# Redesigning an antibody against a DUF559 protein

The target, a DUF559 domain-containing protein from the Parcubacteria group: MTDLYNKKEYTFIRRKLRKETPKGEQILWQKLRRKTLGCKFRRQYGIGKYVVDFYCQELRLAIEVDGITHEDKADYEKERNQFLKCKNIKVLHFRSEEIFYNLDNLVEGLYNLCEELKTKL

The starting antibody Fv: VH: EVQLVQSGAEVKKPGASVKVSCKASGYTFTDYEMYWVRQAPGQGLEWIGEIEPESGETNFNEKFKSRATLTVDTSTSTAYLELSSLRSEDTAVYYCARDGLYDYWGQGTLVTVSS VL: DIQMTQSPSSLSASVGDRVTITCKASQNILDFLAWFQQKPGKAPKGLIYSADKLESGVPSRFSGSGSGTDFTLTISSLQPEDFATYYCQQQLSWPFTFGQGTKVEIK

Structure prediction before any mutation:
């Protein structure tokens, strides 16, 4: 089960991304950490050859901030999304602007989604 | 119930190192980050840094980054702060605290640095 | 680093008084603000998280308010056990800096 997720060879990439964390990603992490939503999120988590910004293994829920930062790599993004979908991983996308200006509603929506997903386990 | 039990007081000479332990119980150790704070006599609180116990990733106050090391031993649910090249101004009570919705602190460890 | 400035640095008050302590951040920290109480010789104790949310077991006479850069801790009717030093801490951005503290003393 662990050979798909968080592989050792991707640890270097995840640590580099953490050090370059955008403000929106940092803001959202402060609301996700500490099991604030009732489940554990990990940041910069490896799934196969891809890294997602946040991942909850219990709920198979990935969260991405500013996917647009890879706009010039449309084929890469499409392949990545298909891979995650094939692994039955639900992916949410947020823009940094939404996080900064609408954080309370975003967090409330995430909480409700997490509670809903728990009841369907 | 959540408990953080720290190692005992230390007396060190300038230039030495100290390693303070913080043993956690009453919760899943890898679910929550651990952070460290110090308080010099008669002074306020100063955040040192934090560690994510599952990954080992750390974030530091730049003031301490060159001299401080944070580690964990997940098999014993214990966090460690090591501070090297001690000076008299490092004399303080050092606290560990679990980073979560609800606040849990260790009892504090007095480190005295004197010649 | 985000600087946290508390006012006042100390105050004297009587049991039953309404006490107000302010905390100002050097930049917008949204609601990522916590308040702590510390009595001599003891570890700090969390009172308020997310600017206005009471930690478990904290008496309802404590309340927090504010967002952005300006925050307030209020004790509606000071009790003998409330004579302590109070700290704010921003929790948005590393390093998670503390204010200088406000000492509440018996008049």
């Amino acid at each position: 089960m662990t050979d798909l997720y968080n592989k050792k060879e991707y640890t270097f990439i995840r640590r580099k991304l953490r050090k370059e964390t955008p403000k929106g990603e940092q803001i959202l992490w402060q609301k996700l950490r500490r099991k604030t939503l009732g489940c554990k999120f990990r940041r910069q988590y490896g799934i196969g050859k891809y890294v997602v910004d946040f991942y909850c293994q219990e709920l198979r829920l990935a969260i991405e901030v500013d996917g647009i930062t890879h706009e010039d790599k449309a084929d890469y993004e499409k392949e990545r999304n298909q891979f995650l979908k094939c692994k039955n991983i639900k992916v949410l996308h947020f823009r940094s602007e939404e996080i900064f200006y609408n954080l309370d509603n975003l967090v409330e929506g995430l909480y409700n989604l997490c509670e809903e997903l728990k009841t369907k386990l | 119930e959540v408990q953080l039990v720290q190692s005992g007081a230390e007396v060190k000479k300038p230039g030495a190192s100290v390693k303070v332990s913080c043993k956690a119980s009453g919760y899943t150790f890898t679910d929550y980050e651990m952070y460290w704070v110090r308080q010099a006599p008669g002074q306020g609180l100063e955040w040192i840094g934090e560690i994510e116990p599952e990954s080992g990733e750390t974030n530091f106050n730049e003031k301490f980054k060159s001299r401080a090391t944070l580690t964990v031993d997940t098999s014993t649910s214990t966090a460690y702060l090591e501070l090297s090249s001690l000076r008299s101004e490092d004399t303080a009570v050092y606290y560990c605290a679990r980073d979560g919705l609800y606040d849990y602190w260790g009892q504090g460890t007095l480190v005295t640095v004197s010649s | 680093d985000i600087q946290m400035t508390q006012s006042p640095s100390s105050l004297s008050a009587s049991v039953g008084d309404r006490v107000t302590i302010t905390c100002k951040a050097s930049q917008n920290i949204l609601d990522f603000l916590a308040w702590f109480q510390q009595k001599p010789g003891k570890a700090p104790k969390g009172l308020i998280y997310s600017a206005d949310k009471l930690e478990s077991g904290v008496p309802s006479r404590f309340s927090g308010s504010g967002s952005g850069t300006d925050f307030t801790l209020t004790i509606s009717s000071l009790q003998p056990e409330d004579f302590a030093t109070y700290y704010c801490q921003q929790q948005l951005s590393w390093p998670f800096t503390f204010g200088q503290g406000t000492k509440v003393e018996i008049k």

The site is a mostly helical surface with adjoining loops, where arginines and lysines lie among hydrophobic residues such as Ile27 and Trp29. Antibody residues are marked HC (heavy chain) or LC (light chain) and numbered sequentially along each chain; unmarked residues are the target's. All structures and binding effects here are computed, not measured.

Each mutant is built on and compared with the current lead, initially the starting antibody. Its replacements carry forward only if it takes the lead.

## Mutant 1

Problem: What does HC glycine 100 to lysine, in CDR-H3, do?

Solution: It is predicted to weaken binding. The glycine grazes Arg34, whereas the mutant cannot be placed reliably. A long, positive side chain may be unwelcome beside that arginine.

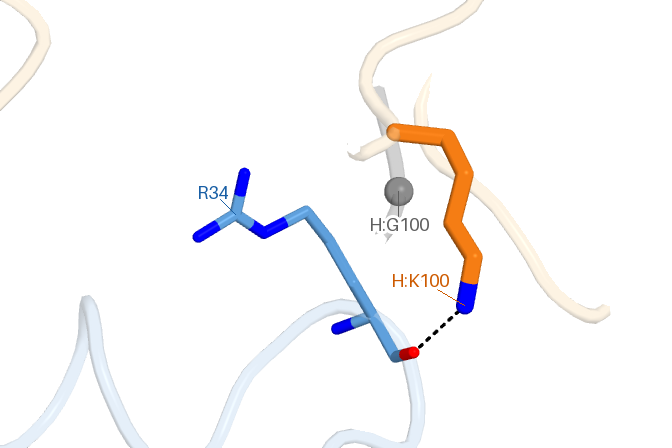
HC glycine 100 to lysine near Arg34, with the old side chain gray, the new orange and target residues blue. Throughout, dashed lines are the polar contacts of just the one model drawn; only those that persist from model to model count as bonds in the text.

## Mutant 2

Problem: How do HC threonine 30 to isoleucine, HC serine 55 to aspartate and LC leucine 30 to isoleucine fare?

Solution: They come out behind in the prediction. In the lead, the HC Thr30 backbone hydrogen-bonds to Lys40, LC Leu30 rests against Ile27, and HC Ser55 has no lasting partner. The mutant's pose is uncertain, leaving the cause unresolved.

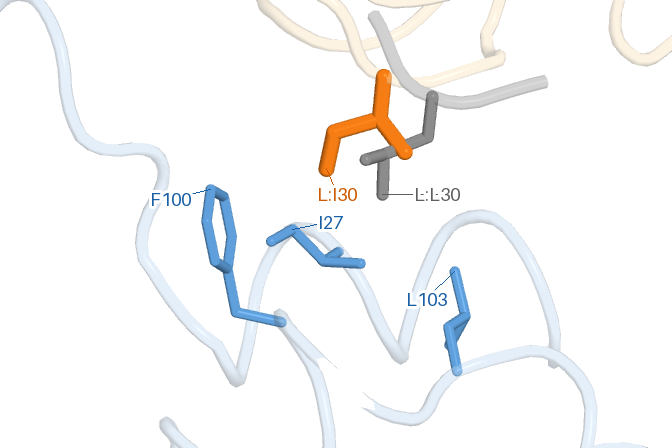
LC leucine 30 to isoleucine, with Ile27, Phe100 and Leu103.

## Mutant 3

Problem: What follows from HC glutamate 33 to phenylalanine, HC glutamate 54 to aspartate and HC leucine 101 to alanine?

Solution: Predicted affinity rises sharply, and this becomes the current lead. In CDR-H1, HC Phe33 trades a salt bridge with Arg33 for packing against Trp29 and Arg33; an aromatic ring suits both an indole and arginine's flat, charged end. The shorter HC Asp54 keeps the bridge to Arg42 but loses Lys40. HC Leu101 only brushed Arg34 and Thr36, while alanine forms a backbone-to-backbone hydrogen bond with Arg34, perhaps because less bulk allows a closer approach.

Elsewhere, LC Leu30 gains contact with Phe100, LC Ser50 with Lys31 and LC Gln91 with Arg34, while HC Thr30 loses its bond to Lys40 and HC Tyr32 leaves Arg34. No single replacement can be credited.

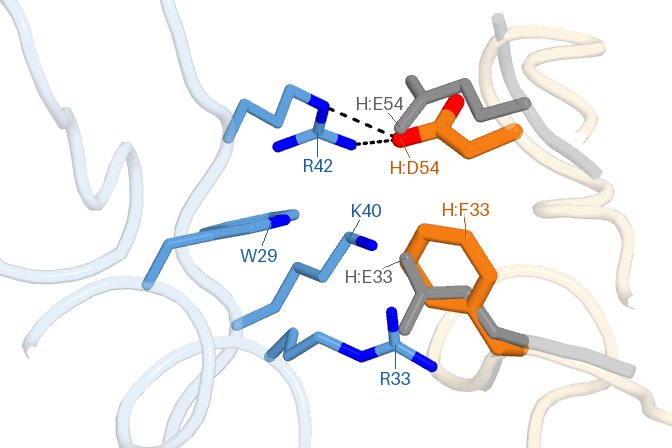
HC glutamate 54 to aspartate and HC glutamate 33 to phenylalanine, with Trp29, Arg33, Lys40 and Arg42.

## Mutant 4

Problem: What about HC phenylalanine 33 to glutamate, HC aspartate 54 to glutamate and LC phenylalanine 96 to tyrosine?

Solution: The mutant is far inferior by the score and has no dependable pose. It removes the ring against Trp29 and Arg33, lengthens Arg42's partner, and adds a hydroxyl where LC Phe96 meets Gln30. Any of these could contribute.

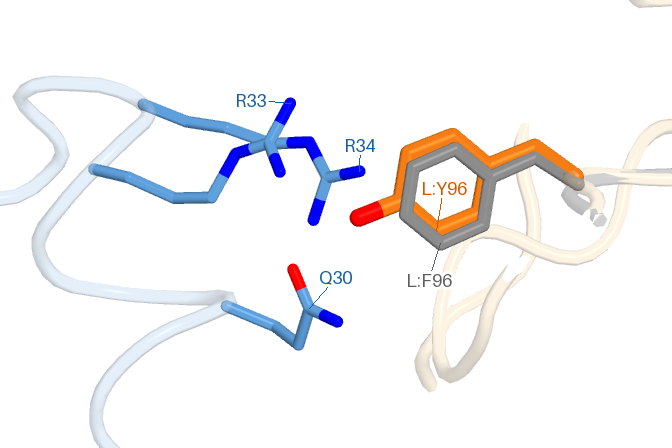
LC phenylalanine 96 to tyrosine, overlaid on the lead's pose, with Gln30, Arg33 and Arg34.

## Mutant 5

Problem: Does HC aspartate 103 to valine, in CDR-H3, matter?

Solution: It is predicted to strengthen binding and becomes the current lead. Neither side chain touches the target steadily, but LC Phe96 now also lies against Arg33. The effect is presumably indirect, perhaps through the loop's shape.

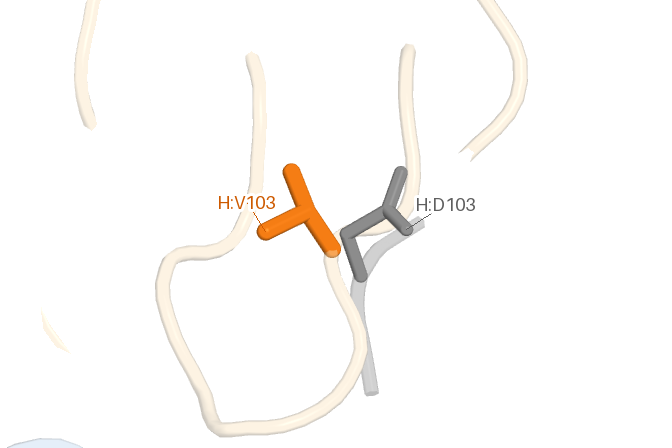
HC aspartate 103 to valine, with no target residue close enough to draw.

## Mutant 6

Problem: How do HC phenylalanine 33 to glutamate, HC glutamate 57 to lysine and HC alanine 101 to leucine compare?

Solution: The modelled interface deteriorates badly. HC Glu33 regains its salt bridge with Arg33 but lacks the Trp29 contact. HC Lys57 exchanges a salt bridge with Arg43 for a hydrogen bond to its backbone. HC Leu101 loses the backbone bond to Arg34, although HC Gly100 picks one up. Charge pairing with Arg33 apparently cannot offset the combined changes.

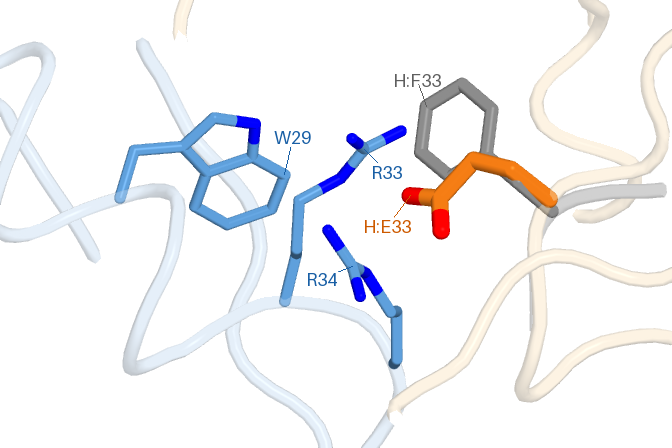
HC phenylalanine 33 to glutamate, with Trp29, Arg33 and Arg34.

## Mutant 7

Problem: What does LC glutamine 27 to valine, in CDR-L1, do?

Solution: Predicted affinity holds roughly steady, so the lead stays. Glutamine skims Glu20 and valine has no stable contact, suggesting this edge position contributes little.

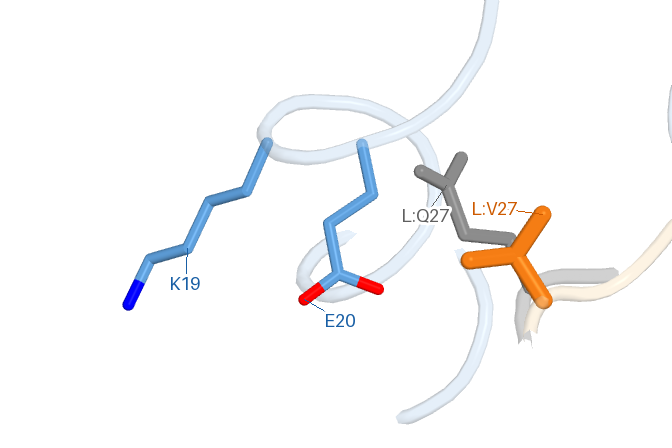
LC glutamine 27 to valine, with Lys19 and Glu20.

## Mutant 8

Problem: What results from HC glutamate 50 to tyrosine, HC aspartate 99 to glutamate and LC lysine 53 to glutamate?

Solution: Predicted affinity falls steeply. HC Tyr50 forfeits a salt bridge with Arg33 and only grazes Arg43, while LC Trp94 shifts from Gln30 to Arg33. HC Glu99 retains the bridges to Arg33 and Arg34, and LC position 53 stays off the target. The lost acid at HC position 50 is the likeliest cause, though it is not tested alone.

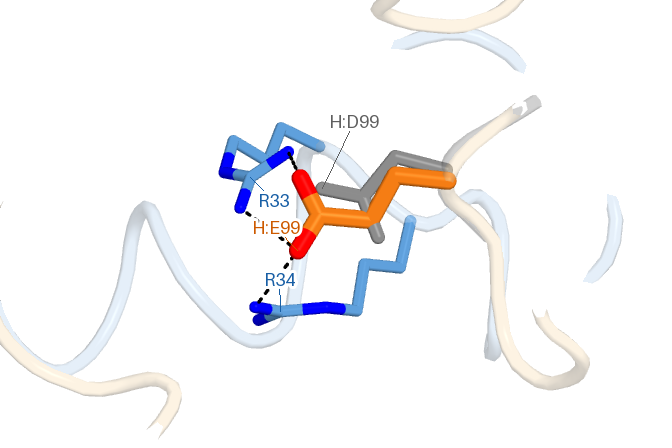
HC aspartate 99 to glutamate, with Arg33 and Arg34.

## Mutant 9

Problem: How do HC phenylalanine 33 to glutamate, HC alanine 101 to tyrosine and LC phenylalanine 96 to tyrosine fare?

Solution: They finish far behind in the prediction, with no trustworthy pose. Both phenylalanines against Arg33 change, and a large ring may crowd the spot where alanine's backbone meets Arg34.

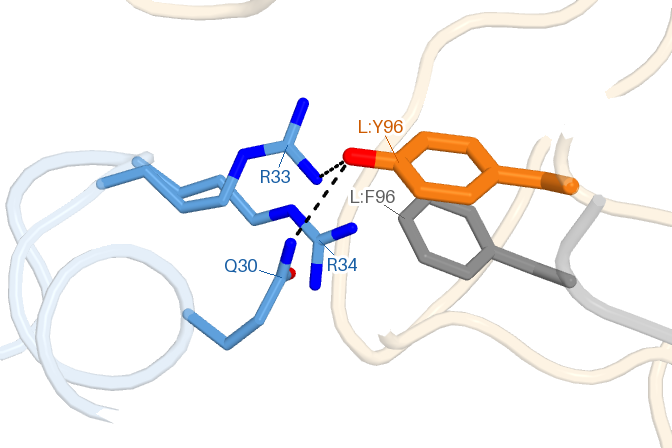
LC phenylalanine 96 to tyrosine, with Gln30, Arg33 and Arg34.

## Mutant 10

Problem: What about HC phenylalanine 33 to tyrosine, HC glutamate 50 to leucine and LC leucine 30 to proline?

Solution: The set is predicted to weaken binding greatly, and its placement is unclear. Tyrosine keeps a ring for Trp29, but leucine cannot form a salt bridge with Arg33, and proline may distort the loop facing Ile27 and Phe100.

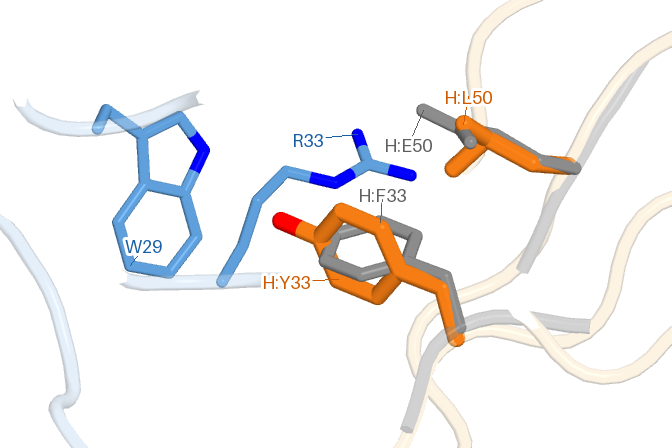
HC phenylalanine 33 to tyrosine and HC glutamate 50 to leucine, overlaid on the lead's pose, with Trp29 and Arg33.

## Mutant 11

Problem: What follows from HC phenylalanine 33 to leucine, HC glycine 100 to tyrosine and LC aspartate 31 to glutamate?

Solution: By the score, this mutant is much inferior, and it cannot be positioned reliably. Leucine lacks a flat face for Trp29 and Arg33, and glutamate lengthens Lys31's partner. Tyrosine, like lysine earlier, may be too bulky beside Arg34.

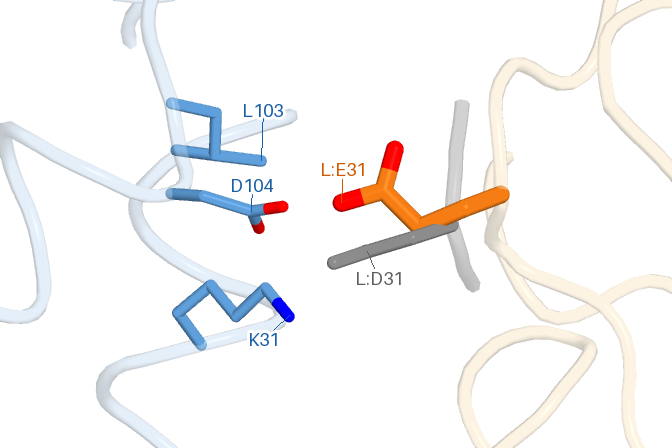
LC aspartate 31 to glutamate, with Lys31, Leu103 and Asp104.

## Mutant 12

Problem: Does LC phenylalanine 96 to leucine, in CDR-L3, matter?

Solution: The mutant draws about level in the prediction. Packing against Gln30 and Arg33 gives way to light contact with them and Arg34, so this ring seems dispensable.

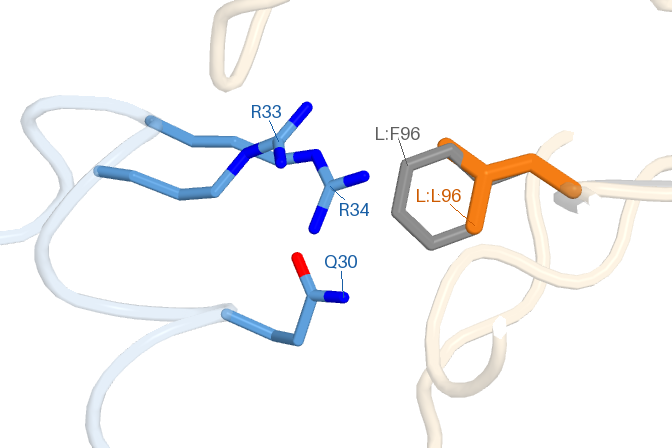
LC phenylalanine 96 to leucine, with Gln30, Arg33 and Arg34.

## Mutant 13

Problem: What does HC threonine 30 to glutamine, in CDR-H1, do?

Solution: Predicted affinity is essentially unchanged. Both residues merely brush Lys40, and the extra reach finds no new partner.

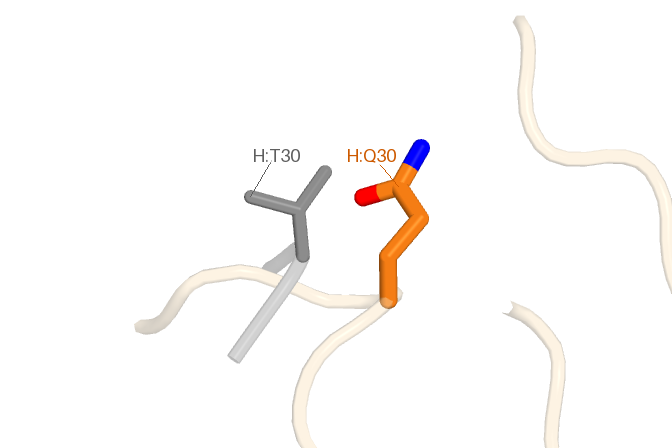
HC threonine 30 to glutamine, with no target residue close enough to draw.

## Mutant 14

Problem: How do LC aspartate 31 to arginine, LC glutamine 91 to asparagine and LC serine 93 to phenylalanine compare?

Solution: The modelled interface is about as good as before, and the lead stays. LC Asp31 pairs with Lys31 but sits near the like-charged Asp104; arginine pairs with Asp104 instead, so either charge finds a partner. LC Asn91 preserves the packing and backbone bond with Arg34. LC Phe93 adds contact with Pro22, without net gain for the set.

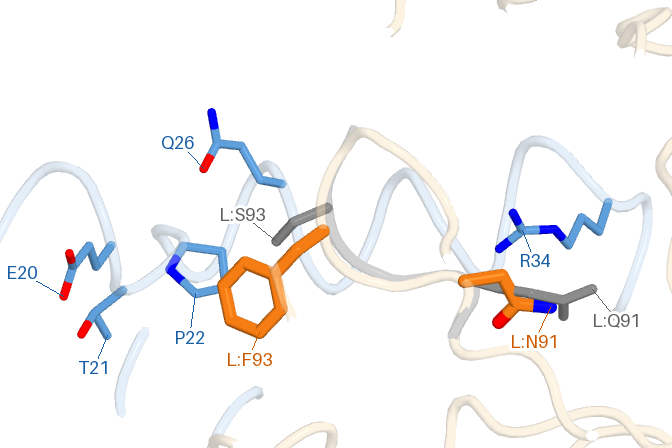
LC glutamine 91 to asparagine and LC serine 93 to phenylalanine, with Pro22, Gln26 and Arg34.

## Mutant 15

Problem: What results from HC glutamate 57 to glutamine, in CDR-H2?

Solution: Predicted binding hardly moves. The salt bridge with Arg43 gives way to a glancing contact with Arg18, and HC Asp31 loses its packing against Lys35. This bridge evidently adds little.

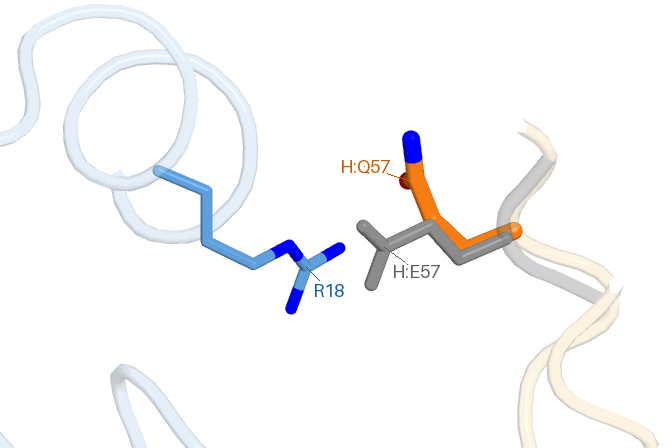
HC glutamate 57 to glutamine near Arg18, with the lead overlaid on the new pose.

## Mutant 16

Problem: What about HC tyrosine 32 to arginine, HC phenylalanine 33 to leucine and LC aspartate 31 to tyrosine?

Solution: Predicted affinity drops heavily, and no credible pose emerges. Arginine puts a positive charge where tyrosine lay against Lys35, the ring facing Trp29 disappears, and LC Tyr31 can form a salt bridge with neither Lys31 nor Asp104. Their effects cannot be separated.

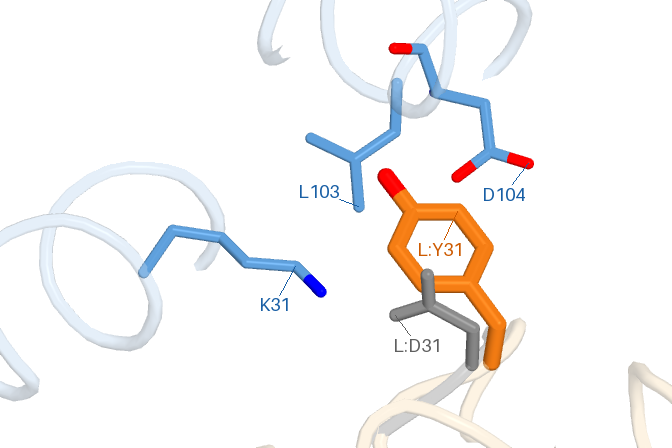
LC aspartate 31 to tyrosine, overlaid on the lead's pose, with Lys31, Leu103 and Asp104.

## Mutant 17

Problem: How do HC threonine 30 to arginine, HC alanine 101 to glycine and LC serine 50 to threonine fare?

Solution: They roughly tie with the lead by the score. HC Gly101 keeps the backbone bond with Arg34, consistent with a preference for small residues. HC Arg30 still only skims Lys40. LC Thr50 loses the hydrogen bond to Lys31, while HC Asp31 and HC Asp54 gain packing against Lys40.

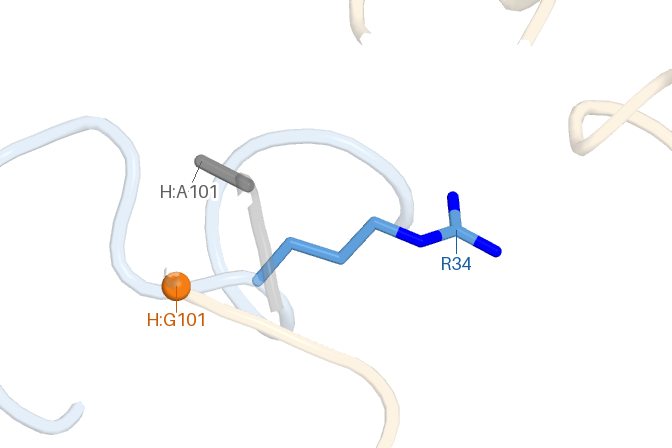
HC alanine 101 to glycine, with Arg34.

## What this target wants

The best design is mutant 5: VH: EVQLVQSGAEVKKPGASVKVSCKASGYTFTDYFMYWVRQAPGQGLEWIGEIEPDSGETNFNEKFKSRATLTVDTSTSTAYLELSSLRSEDTAVYYCARDGAYVYWGQGTLVTVSS VL: DIQMTQSPSSLSASVGDRVTITCKASQNILDFLAWFQQKPGKAPKGLIYSADKLESGVPSRFSGSGSGTDFTLTISSLQPEDFATYYCQQQLSWPFTFGQGTKVEIK

It carries HC Phe33, HC Asp54, HC Ala101 and HC Val103, and is far superior to the start by the score, with a confidently modelled interface.

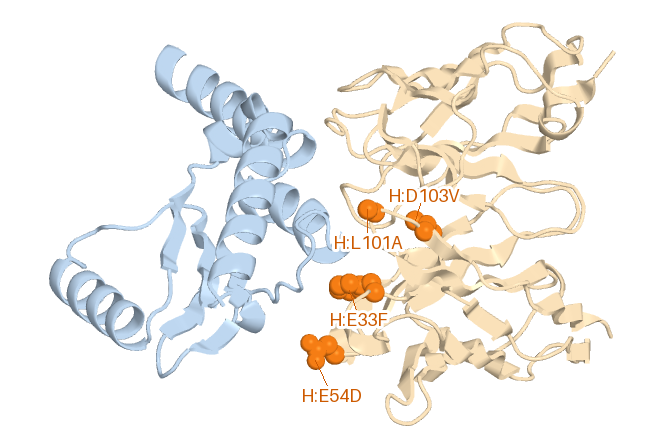
The final complex, with the target pale blue, the binder pale orange and side chains that differ from the start as orange spheres.

The predictions favor an interface centred on Arg33 and Arg34: phenylalanine at HC 33 against Trp29 and Arg33, acids at HC 50 and HC 99, and a small residue at HC 101 whose backbone reaches Arg34. Much of this is inferred from combined replacements, whereas valine at HC 103 helps on its own, without steady target contact.

Around that centre, the favored design sets HC Asp31, HC Glu52 and HC Asp54 against Lys35, Lys40 and Arg42 respectively, while the hydrophobic LC Leu30 and LC Phe32 cover Ile27, Phe100 and Leu103 between them. HC 30, HC 57, LC 27 and LC 96 each tolerate a single replacement.

The predictions argue against lysine at HC 100 and, less directly, against bulk at HC 100 or HC 101, losing the acid at HC 50, and replacing HC Phe33.